User: What surface does this minibinder cover on its target, a DUF4189 domain-containing protein from Lysobacter enzymogenes?

Target: MQRGNGWQGCAERPEAATVYYDRWGAIATDESNGAFGAAEWFARKDNAERKALKECRKNRGIDCAIKFTYTNECVSVITGARMNYFQSSVSDQAAISHGLRRCQEDDSDCKVFYVGCSLPRKGI

Starting binder: SDEEEDEAFAFVEQVASHSPRAEEVLRRAMARGGVRAVARDPEAMEVLAEFVRANPGYADDFADFLRVLFGLN

This is the structural model for those sequences.
């Protein structure tokens, strides 16, 4: 038998695996003027980052840089009085609630600036 | 190019995430031949157009999608 020594018992068959494919997102900012760009649902990380930079430049960014790159999750950007809070999670609601909690613990005037998701998809 | 096709793919996935109907129509079309099959499927194209009408900020993404899949020569 195919298991090396010819043994073939009544072993359990493995269940068929569901195949999910990664999805990438990215956030780019120009810290000098506040320009912002984002990308979601990309199959490749480098393409997500290029799109985020392109969007940042379209929004008047001059010196855009990648701030946050993520895969198979959602991300929130919360603005507080002192700083911005980037939080990832398995859902948009969780990313928002966790980001707000972090901001409220250490900061004030907490507001949701952005939320986006790039979640795994079944293969076709 | 790979980048242009991935951008077109990402736009379709964005619309598919919008509603269960959009996901069903777009996923079925993609099963026949990826994003290129979406461009040839009238119901899929209507779903994309409806999304852009409701979300005008995606007009540039839709224009890029059309350029990539219909103007590759």
């Amino acid at each position: 038998m195919q298991r090396g020594n010819g043994w073939q018992g009544c072993a359990e068959r493995p269940e068929a695996a569901t195949v999910y494919y990664d999805r990438w997102g990215a956030i780019a900012t120009d810290e000098s003027n506040g320009a912002f760009g984002a990308a979601e649902w990309f199959a490749r990380k480098d393409n997500a980052e290029r799109k985020a930079l392109k969007e940042c430049r379209k929004n008047r960014g001059i010196d855009c840089a990648i701030k946050f790159t993520y895969t198979n999750e959602c991300v929130s950007v919360i603005t507080g009085a002192r700083m911005n809070y980037f939080q990832s999670s398995v859902s948009d609601q969780a990313a928002i609630s966790h980001g707000l909690r972090r901001c409220q613990e250490d900061d004030s005037d907490c507001k949701v600036f952005y939320v986006g998701c790039s979640l795994p998809r079944k293969g076709i | 190019s790979d980048e242009e096709e991935d951008e077109a793919f990402a736009f379709v996935e964005q619309v598919a995430s919008h509603s269960p109907r959009a996901e069903e129509v777009l996923r079925r079309a993609m099963a026949r031949g990826g994003v290129r099959a979406v461009a040839r499927d009238p119901e899929a194209m209507e779903v994309l157009a409806e999304f852009v009408r409701a979300n005008p900020g995606y007009a540039d993404d839709f224009a890029d999608f059309l350029r990539v899949l219909f103007g590759l020569n």

Expert: It covers an aromatic patch on a strand, Trp41 and Phe42, with the adjoining loop and helix. Positive charges border the patch: Arg23 and Arg121, plus Arg50, Lys51, Lys54 and Lys58 along the target's helix. The binder's first helix makes most of the contacts. All structures and outcomes here come from computation, with no measurement behind them.

User: Taking each binder mutation against the working design, the best so far, what does Phe9Glu + Ala10Glu do?

Expert: In the first helix, Phe9 rests on the target's Arg23 and Ala43, and Ala10 on Trp41 and Phe42. Predicted affinity decreases sharply. No reliable pose emerges, perhaps because a charge is costly to bury against the aromatic patch, though either mutation could contribute.

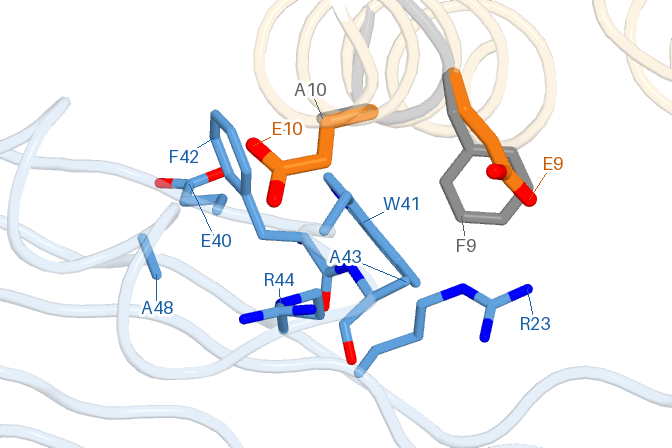
Phe9Glu + Ala10Glu overlaid on the earlier pose near target Arg23, Trp41 and Phe42, with old side chains gray, new ones orange and target residues blue. Here and below, any dashes link polar atoms that lie close in one sampled model; the text goes by what most predictions agree on, which may be fewer bonds.

User: What about Asp2Ser + Gln14His?

Expert: Asp2 grazes the target's Arg44 and Asn47, while Gln14 lies against Trp41. Predicted affinity is about unchanged. His14 keeps that packing and hydrogen-bonds to the target's Glu40, apparently to little effect, while Ser2 remains peripheral.

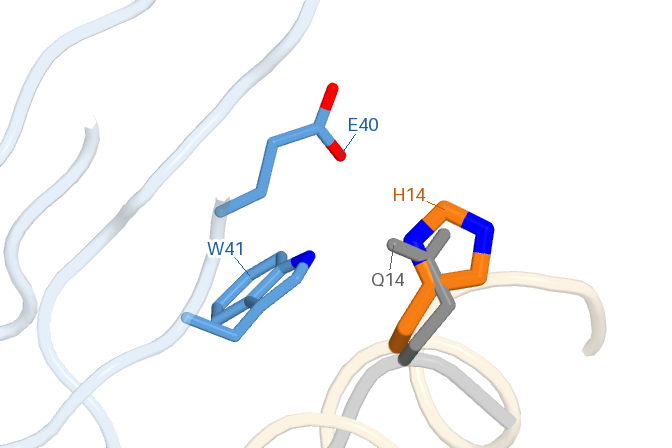
Gln14His beside target Glu40 and Trp41.

User: And Glu3Gly + Glu7Ile?

Expert: Glu3 touches the target's Asn47 and pairs with Arg50; Glu7 leans on Phe42 and forms salt bridges with Lys51 and Lys54. This design is far less likely to bind, by the model. Gly3 only brushes Asn47, and Ile7 Phe42, so lost packing may be the cost.

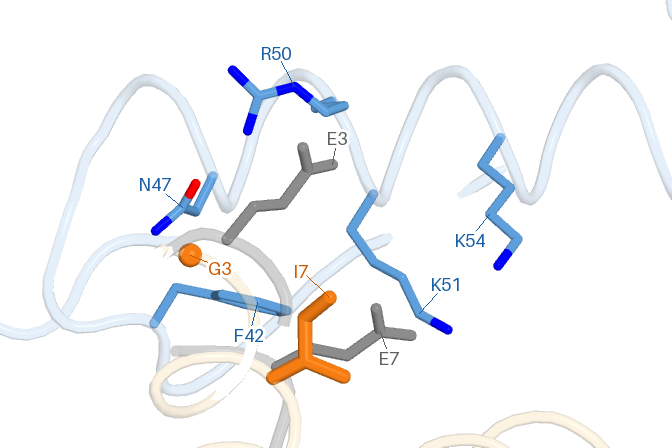
Glu3Gly + Glu7Ile near target Phe42, Asn47, Arg50 and Lys51.

User: How does Ser17Ile + Glu23Asp fare?

Expert: Ser17 sits against the target's Trp41, and the binder's Glu23, in its second helix, just reaches Arg121. The pair is predicted to destabilize the complex greatly. The binder shifts, with Ile17 meeting the target's Ala94 and Asp23 hydrogen-bonding to Ser89, His98 and the Val90 backbone. Possibly branched isoleucine fits poorly beside Trp41.

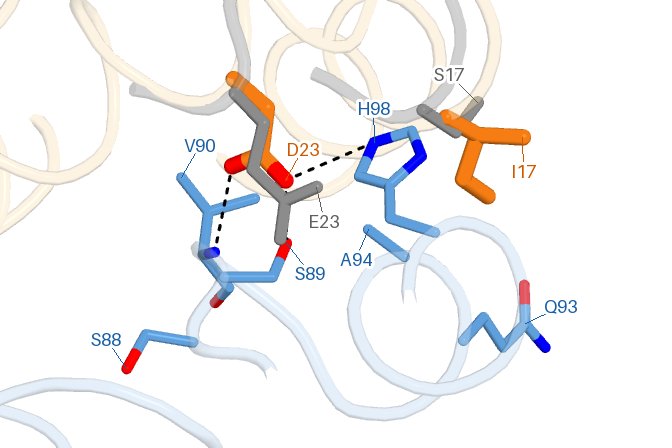
Ser17Ile + Glu23Asp near target Ser89, Ala94 and His98, with the old binder overlaid on the new pose.

User: What of Ser17Asp + Asp60Glu?

Expert: Ser17 contacts the target's Trp41, and Asp60, in the fifth helix, pairs with Lys58. Predicted affinity decreases. Those contacts survive, and Asp17 even adds a salt bridge to Arg121, so the contacts do not explain the loss.

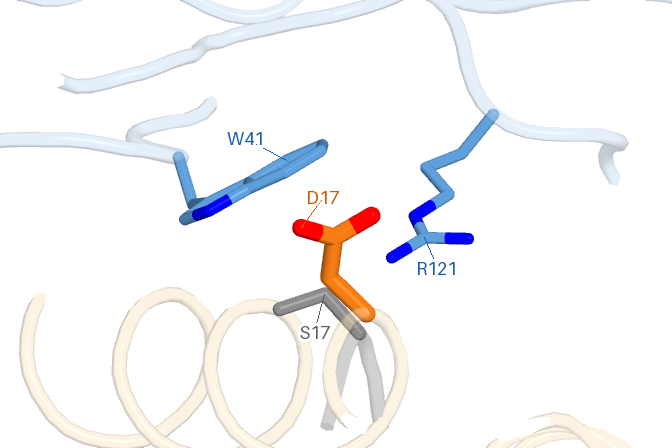
Ser17Asp beside target Trp41 and Arg121.

User: And Phe9Ser + Arg27Met?

Expert: Phe9 covers the target's Arg23 and Ala43, while Arg27, in the second helix, skims Ile124. By the model, binding is much less likely. The binder has no dependable placement, and small, polar serine may give up useful hydrophobic bulk at position 9.

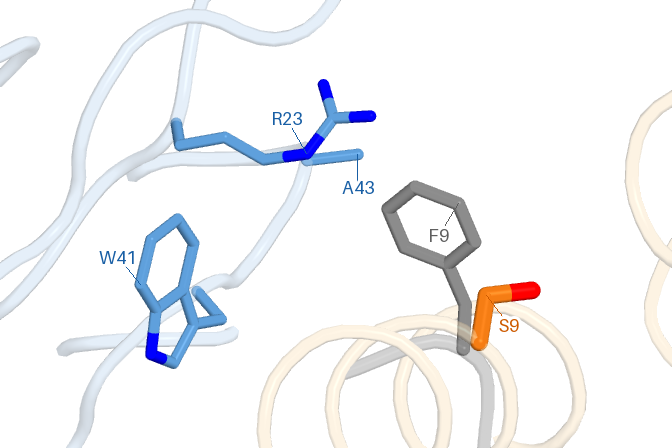
Phe9Ser overlaid on the earlier pose near target Arg23, Trp41 and Ala43.

User: What happens with Gln14Lys + Ala54Arg?

Expert: Gln14 lies on the target's Trp41; Ala54, in the fourth helix, makes no lasting target contact. Predicted affinity increases, and this becomes the working design. Lys14 stays against Trp41 and forms a salt bridge with Glu40, while the binder's Glu3 gains packing against Arg50. Lysine plausibly suits both neighbors, offering a hydrocarbon stem to the ring and a positive tip to the acid. Arg54 stays off the interface, though its effect is not isolated.

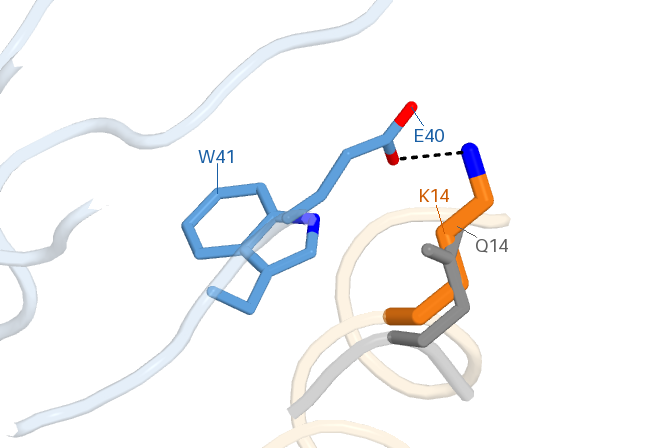
Gln14Lys beside target Glu40 and Trp41.

User: From there, what does Glu3Asp + Ala10Val + Arg27Lys + Asp61Glu do?

Expert: On the target, Glu3 pairs with Arg50 and Asp61 with Lys51, Ala10 meets the aromatic patch, and Arg27 now lies near Arg121. Predicted affinity decreases steeply. No convincing complex forms; valine may crowd the patch, but the other mutations could share the blame.

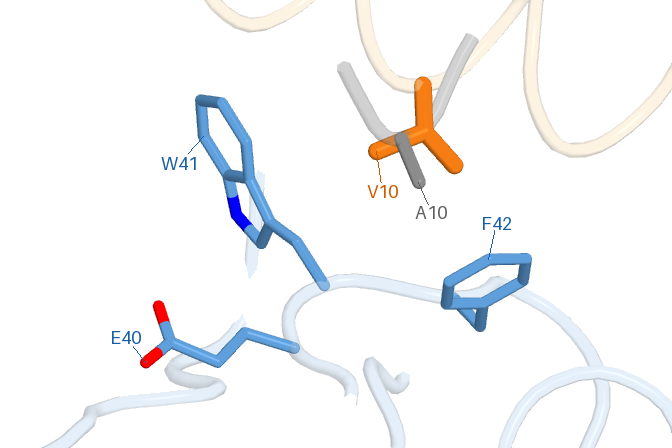
Ala10Val near target Glu40, Trp41 and Phe42.

User: And Glu3Asn + Glu7Arg + Glu23Lys + Asp64Asn?

Expert: These acids all face positive target residues: Glu3 pairs with Arg50, Glu7 with Lys51 and Lys54, and Glu23 now with Arg121, while Asp64 grazes Lys54. The set is predicted to destabilize the complex severely. The pose is uncertain, and such a large shift toward positive charge probably suits this basic surface poorly.

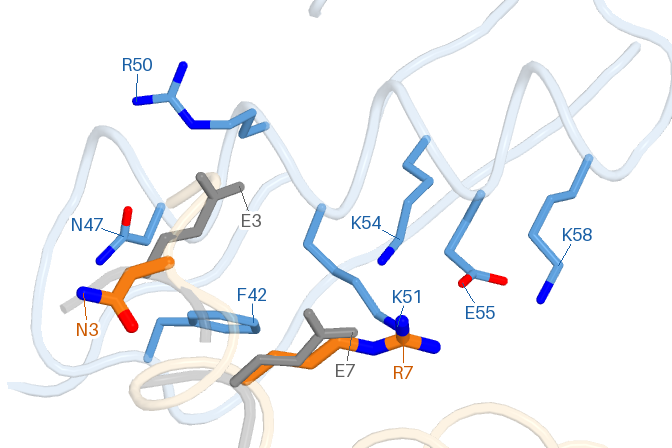
Glu3Asn + Glu7Arg overlaid on the earlier pose near target Arg50, Lys51 and Lys54.

User: How about Arg27Gln + Asp64Glu?

Expert: Arg27 is close to the like-charged target Arg121, and Asp64 hardly reaches Lys54. The design is about as likely to bind, by the model, and is not kept. Gln27 settles against Ile124 and Glu64 has no persistent contact. Removing the repulsion seems insufficient in this pairing.

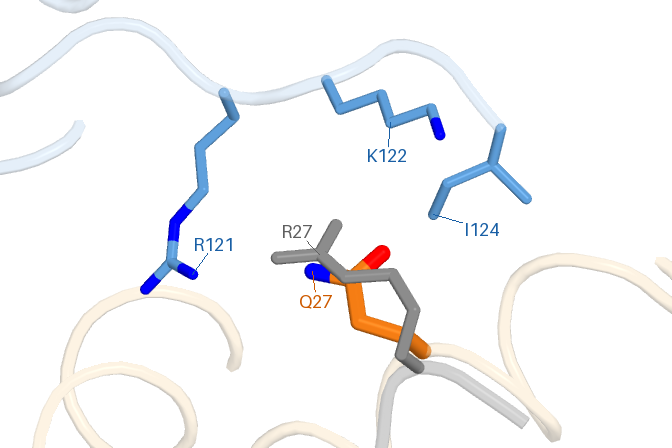
Arg27Gln near target Arg121 and Ile124.

User: What about Glu3His + Ala10Asn + Glu13Arg + Arg27Ile?

Expert: Glu13 rests on the target's Trp41 and forms salt bridges with Arg23 and Arg121; Glu3 faces Arg50, Ala10 the aromatic patch and Arg27 Arg121. Binding becomes far less likely, by the model. No pose is trustworthy. Placing Arg13 between target arginines and enlarging position 10 are both plausible causes.

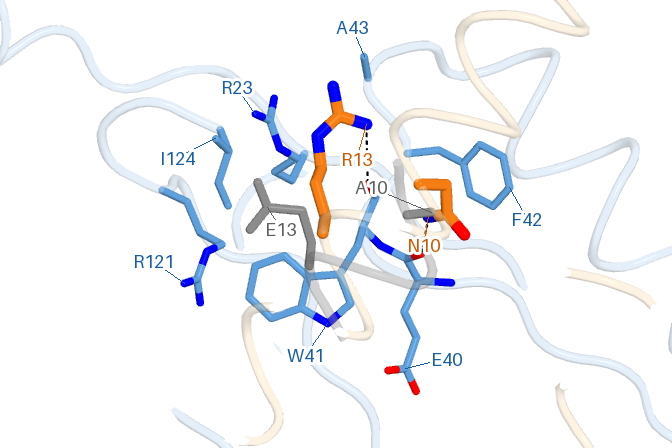
Ala10Asn + Glu13Arg near target Arg23, Trp41, Phe42 and Arg121.

User: And Ala10Trp + Glu13Trp?

Expert: Both original residues touch the target's Trp41, with Ala10 also against Phe42 and Glu13 between the arginines. There is a large decrease in predicted affinity. The binder finds no clear position, perhaps because the bulky rings hold its helix away from the strand.

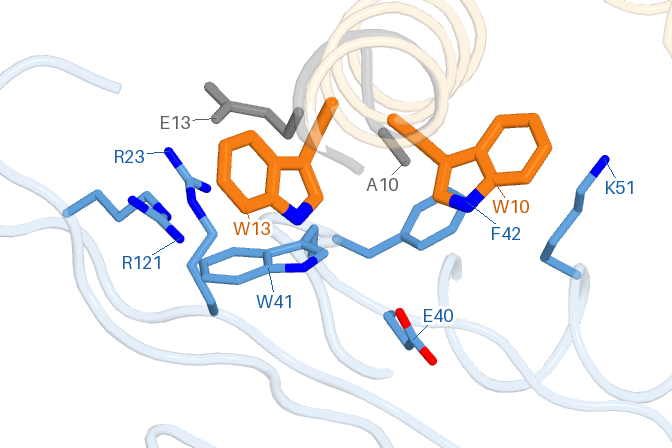
Ala10Trp + Glu13Trp near target Arg23, Trp41, Phe42 and Arg121.

User: What does Asp6Asn + Phe9Leu + Ala10Gly + Asp60Ala do?

Expert: Asp6 hydrogen-bonds to the target's Asn47 and the backbone of Ala43 and Arg44. Phe9 meets Arg23, Ala10 the patch and Asp60 Lys58. The combination is predicted to destabilize the complex strongly. With no reliable pose, causes are tentative: asparagine may hold the loop less well, and glycine both removes a methyl group and tends to loosen helices.

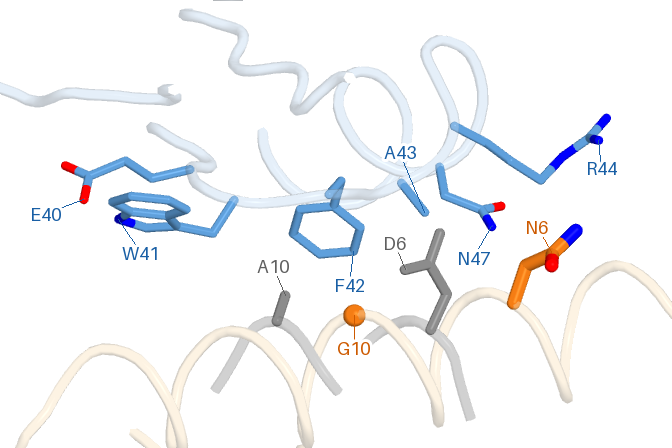
Asp6Asn + Ala10Gly near target Trp41, Phe42, Ala43, Arg44 and Asn47.

User: And Glu3Ile + Glu7Lys?

Expert: Besides packing, these glutamates form salt bridges with the target's Arg50, Lys51 and Lys54. Predicted affinity holds roughly steady, and the working design stays. Ile3 lies against Asn47 and Arg50, and Lys7 against Phe42 despite nearby Lys54. Compared with Glu3Gly + Glu7Ile, this suggests that packing matters more here than the salt bridges.

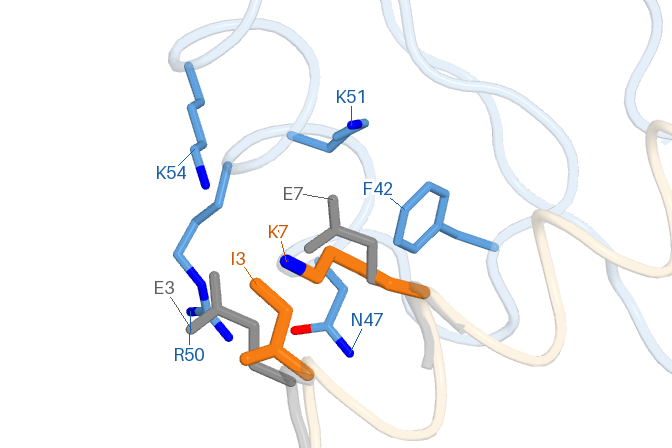
Glu3Ile + Glu7Lys near target Phe42, Asn47, Arg50 and Lys54.

User: How does Asp6Glu + Glu13Ala fare?

Expert: Asp6 holds the target's loop, and Glu13 spans Arg23, Trp41 and Arg121. Predicted affinity decreases greatly. Glu6 keeps the hydrogen bonds, but Ala13 reaches only Trp41. The binder's Glu3 also loses its packing, while Phe9 gains contact with the target's Ile124. Alanine may leave a gap, or the longer Glu6 may nudge the helix.

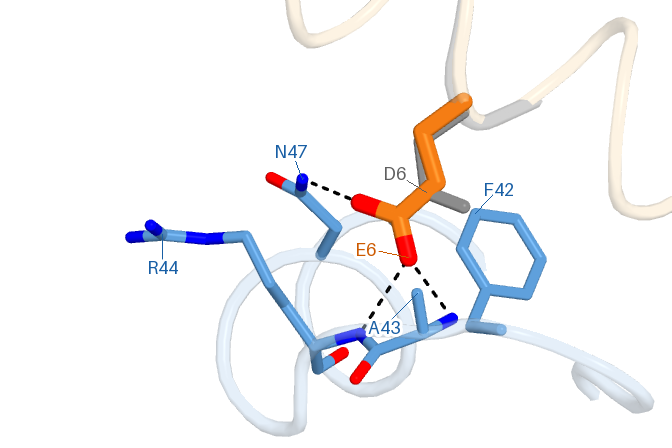
Asp6Glu near target Phe42, Ala43, Arg44 and Asn47.

User: What about Phe9Leu + Arg27Glu?

Expert: Phe9 leans on the target's Arg23, and Arg27 sits near Arg121. The pair is predicted to stabilize the complex and joins the working design. Leu9 only brushes Arg23, while Glu27 forms a salt bridge with Arg121. Turning repulsion into attraction is the likeliest reason, though neither mutation appears alone.

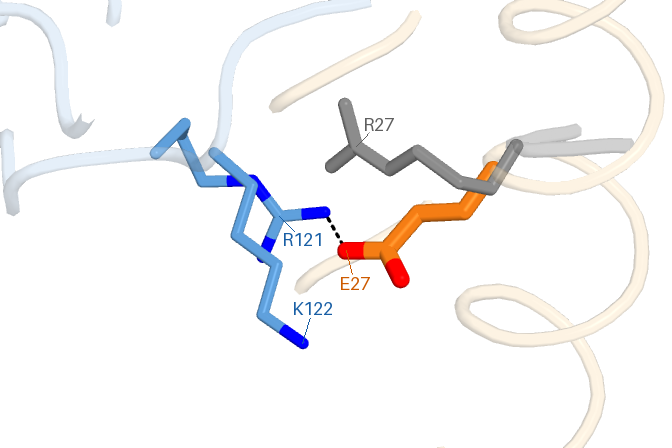
Arg27Glu near target Arg121 and Lys122.

User: And Asp6Glu + Ala10Gly + Glu13Ala + Glu27Arg?

Expert: Asp6 meets the target's loop, Ala10 its aromatic patch, Glu13 its Arg23 and Arg121, and Glu27 Arg121 too. The design is much less likely to bind, by the model. No credible pose remains, probably reflecting reduced central packing together with renewed repulsion at position 27.

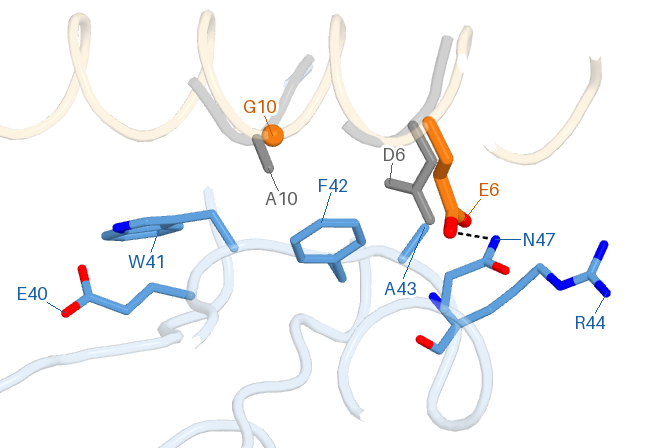
Asp6Glu + Ala10Gly near target Trp41, Phe42, Ala43 and Asn47.

User: What does Glu13Leu + Val35Leu + Phe62Leu + Leu69Met do?

Expert: Glu13 pairs with the target's Arg23 and Arg121 beside Trp41; the others, in the third and fifth helices, have no lasting target contact. Predicted affinity increases, and all four mutations are kept. Leu13 gives up the salt bridges but nestles against Arg23, Trp41 and Arg121, so it may suit the ring and the arginines' hydrocarbon stems. The other three remain off the interface but could act through the binder's fold.

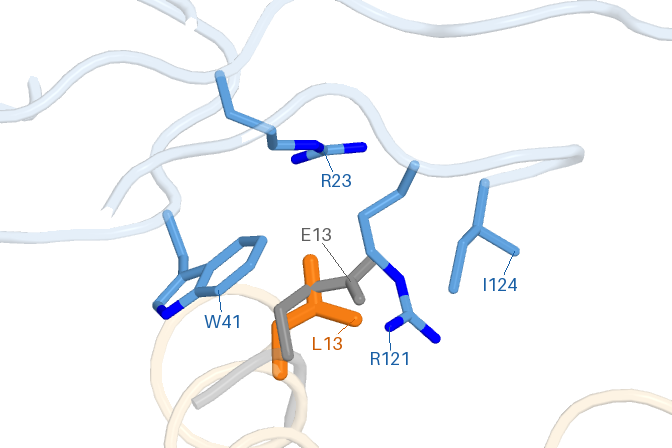
Glu13Leu near target Arg23, Trp41, Arg121 and Ile124.

User: Which design is best overall?

Expert: The one carrying Phe9Leu + Glu13Leu + Gln14Lys + Arg27Glu + Val35Leu + Ala54Arg + Phe62Leu + Leu69Met. By the model, it is far more likely to bind than the start, and its interface is confidently predicted.

Its sequence: SDEEEDEALAFVLKVASHSPRAEEVLERAMARGGLRAVARDPEAMEVLAEFVRRNPGYADDLADFLRVMFGLN

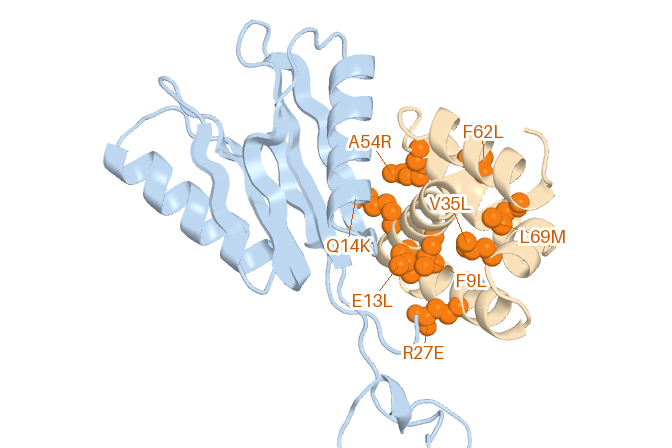
The whole final complex, with the target pale blue, the binder pale orange and side chains that differ from the start as orange spheres.

User: What does this target want from a binder?

Expert: The predictions favor a helix lying closely over the target's Trp41 and Phe42. On that helix, Asp6 hydrogen-bonds to the loop, small Ala10 and Ser17 meet the patch, Leu13 fills the space by the arginines, and Lys14 reaches the target's Glu40. Around it, binder acids at 23 and 27 pair with Arg121, and those at 60 and 61 with Lys58 and Lys51. Positions 3 and 7 seem to need side chains that maintain packing, and position 9 a hydrophobic one.

Because the mutations come in groups, single-position rules remain inferences. Still, the predictions disfavor designs that replace Asp6, Ala10 or Ser17, make position 9 polar, put alanine, arginine or tryptophan at 13, or strip many acids from the face that meets this positive surface.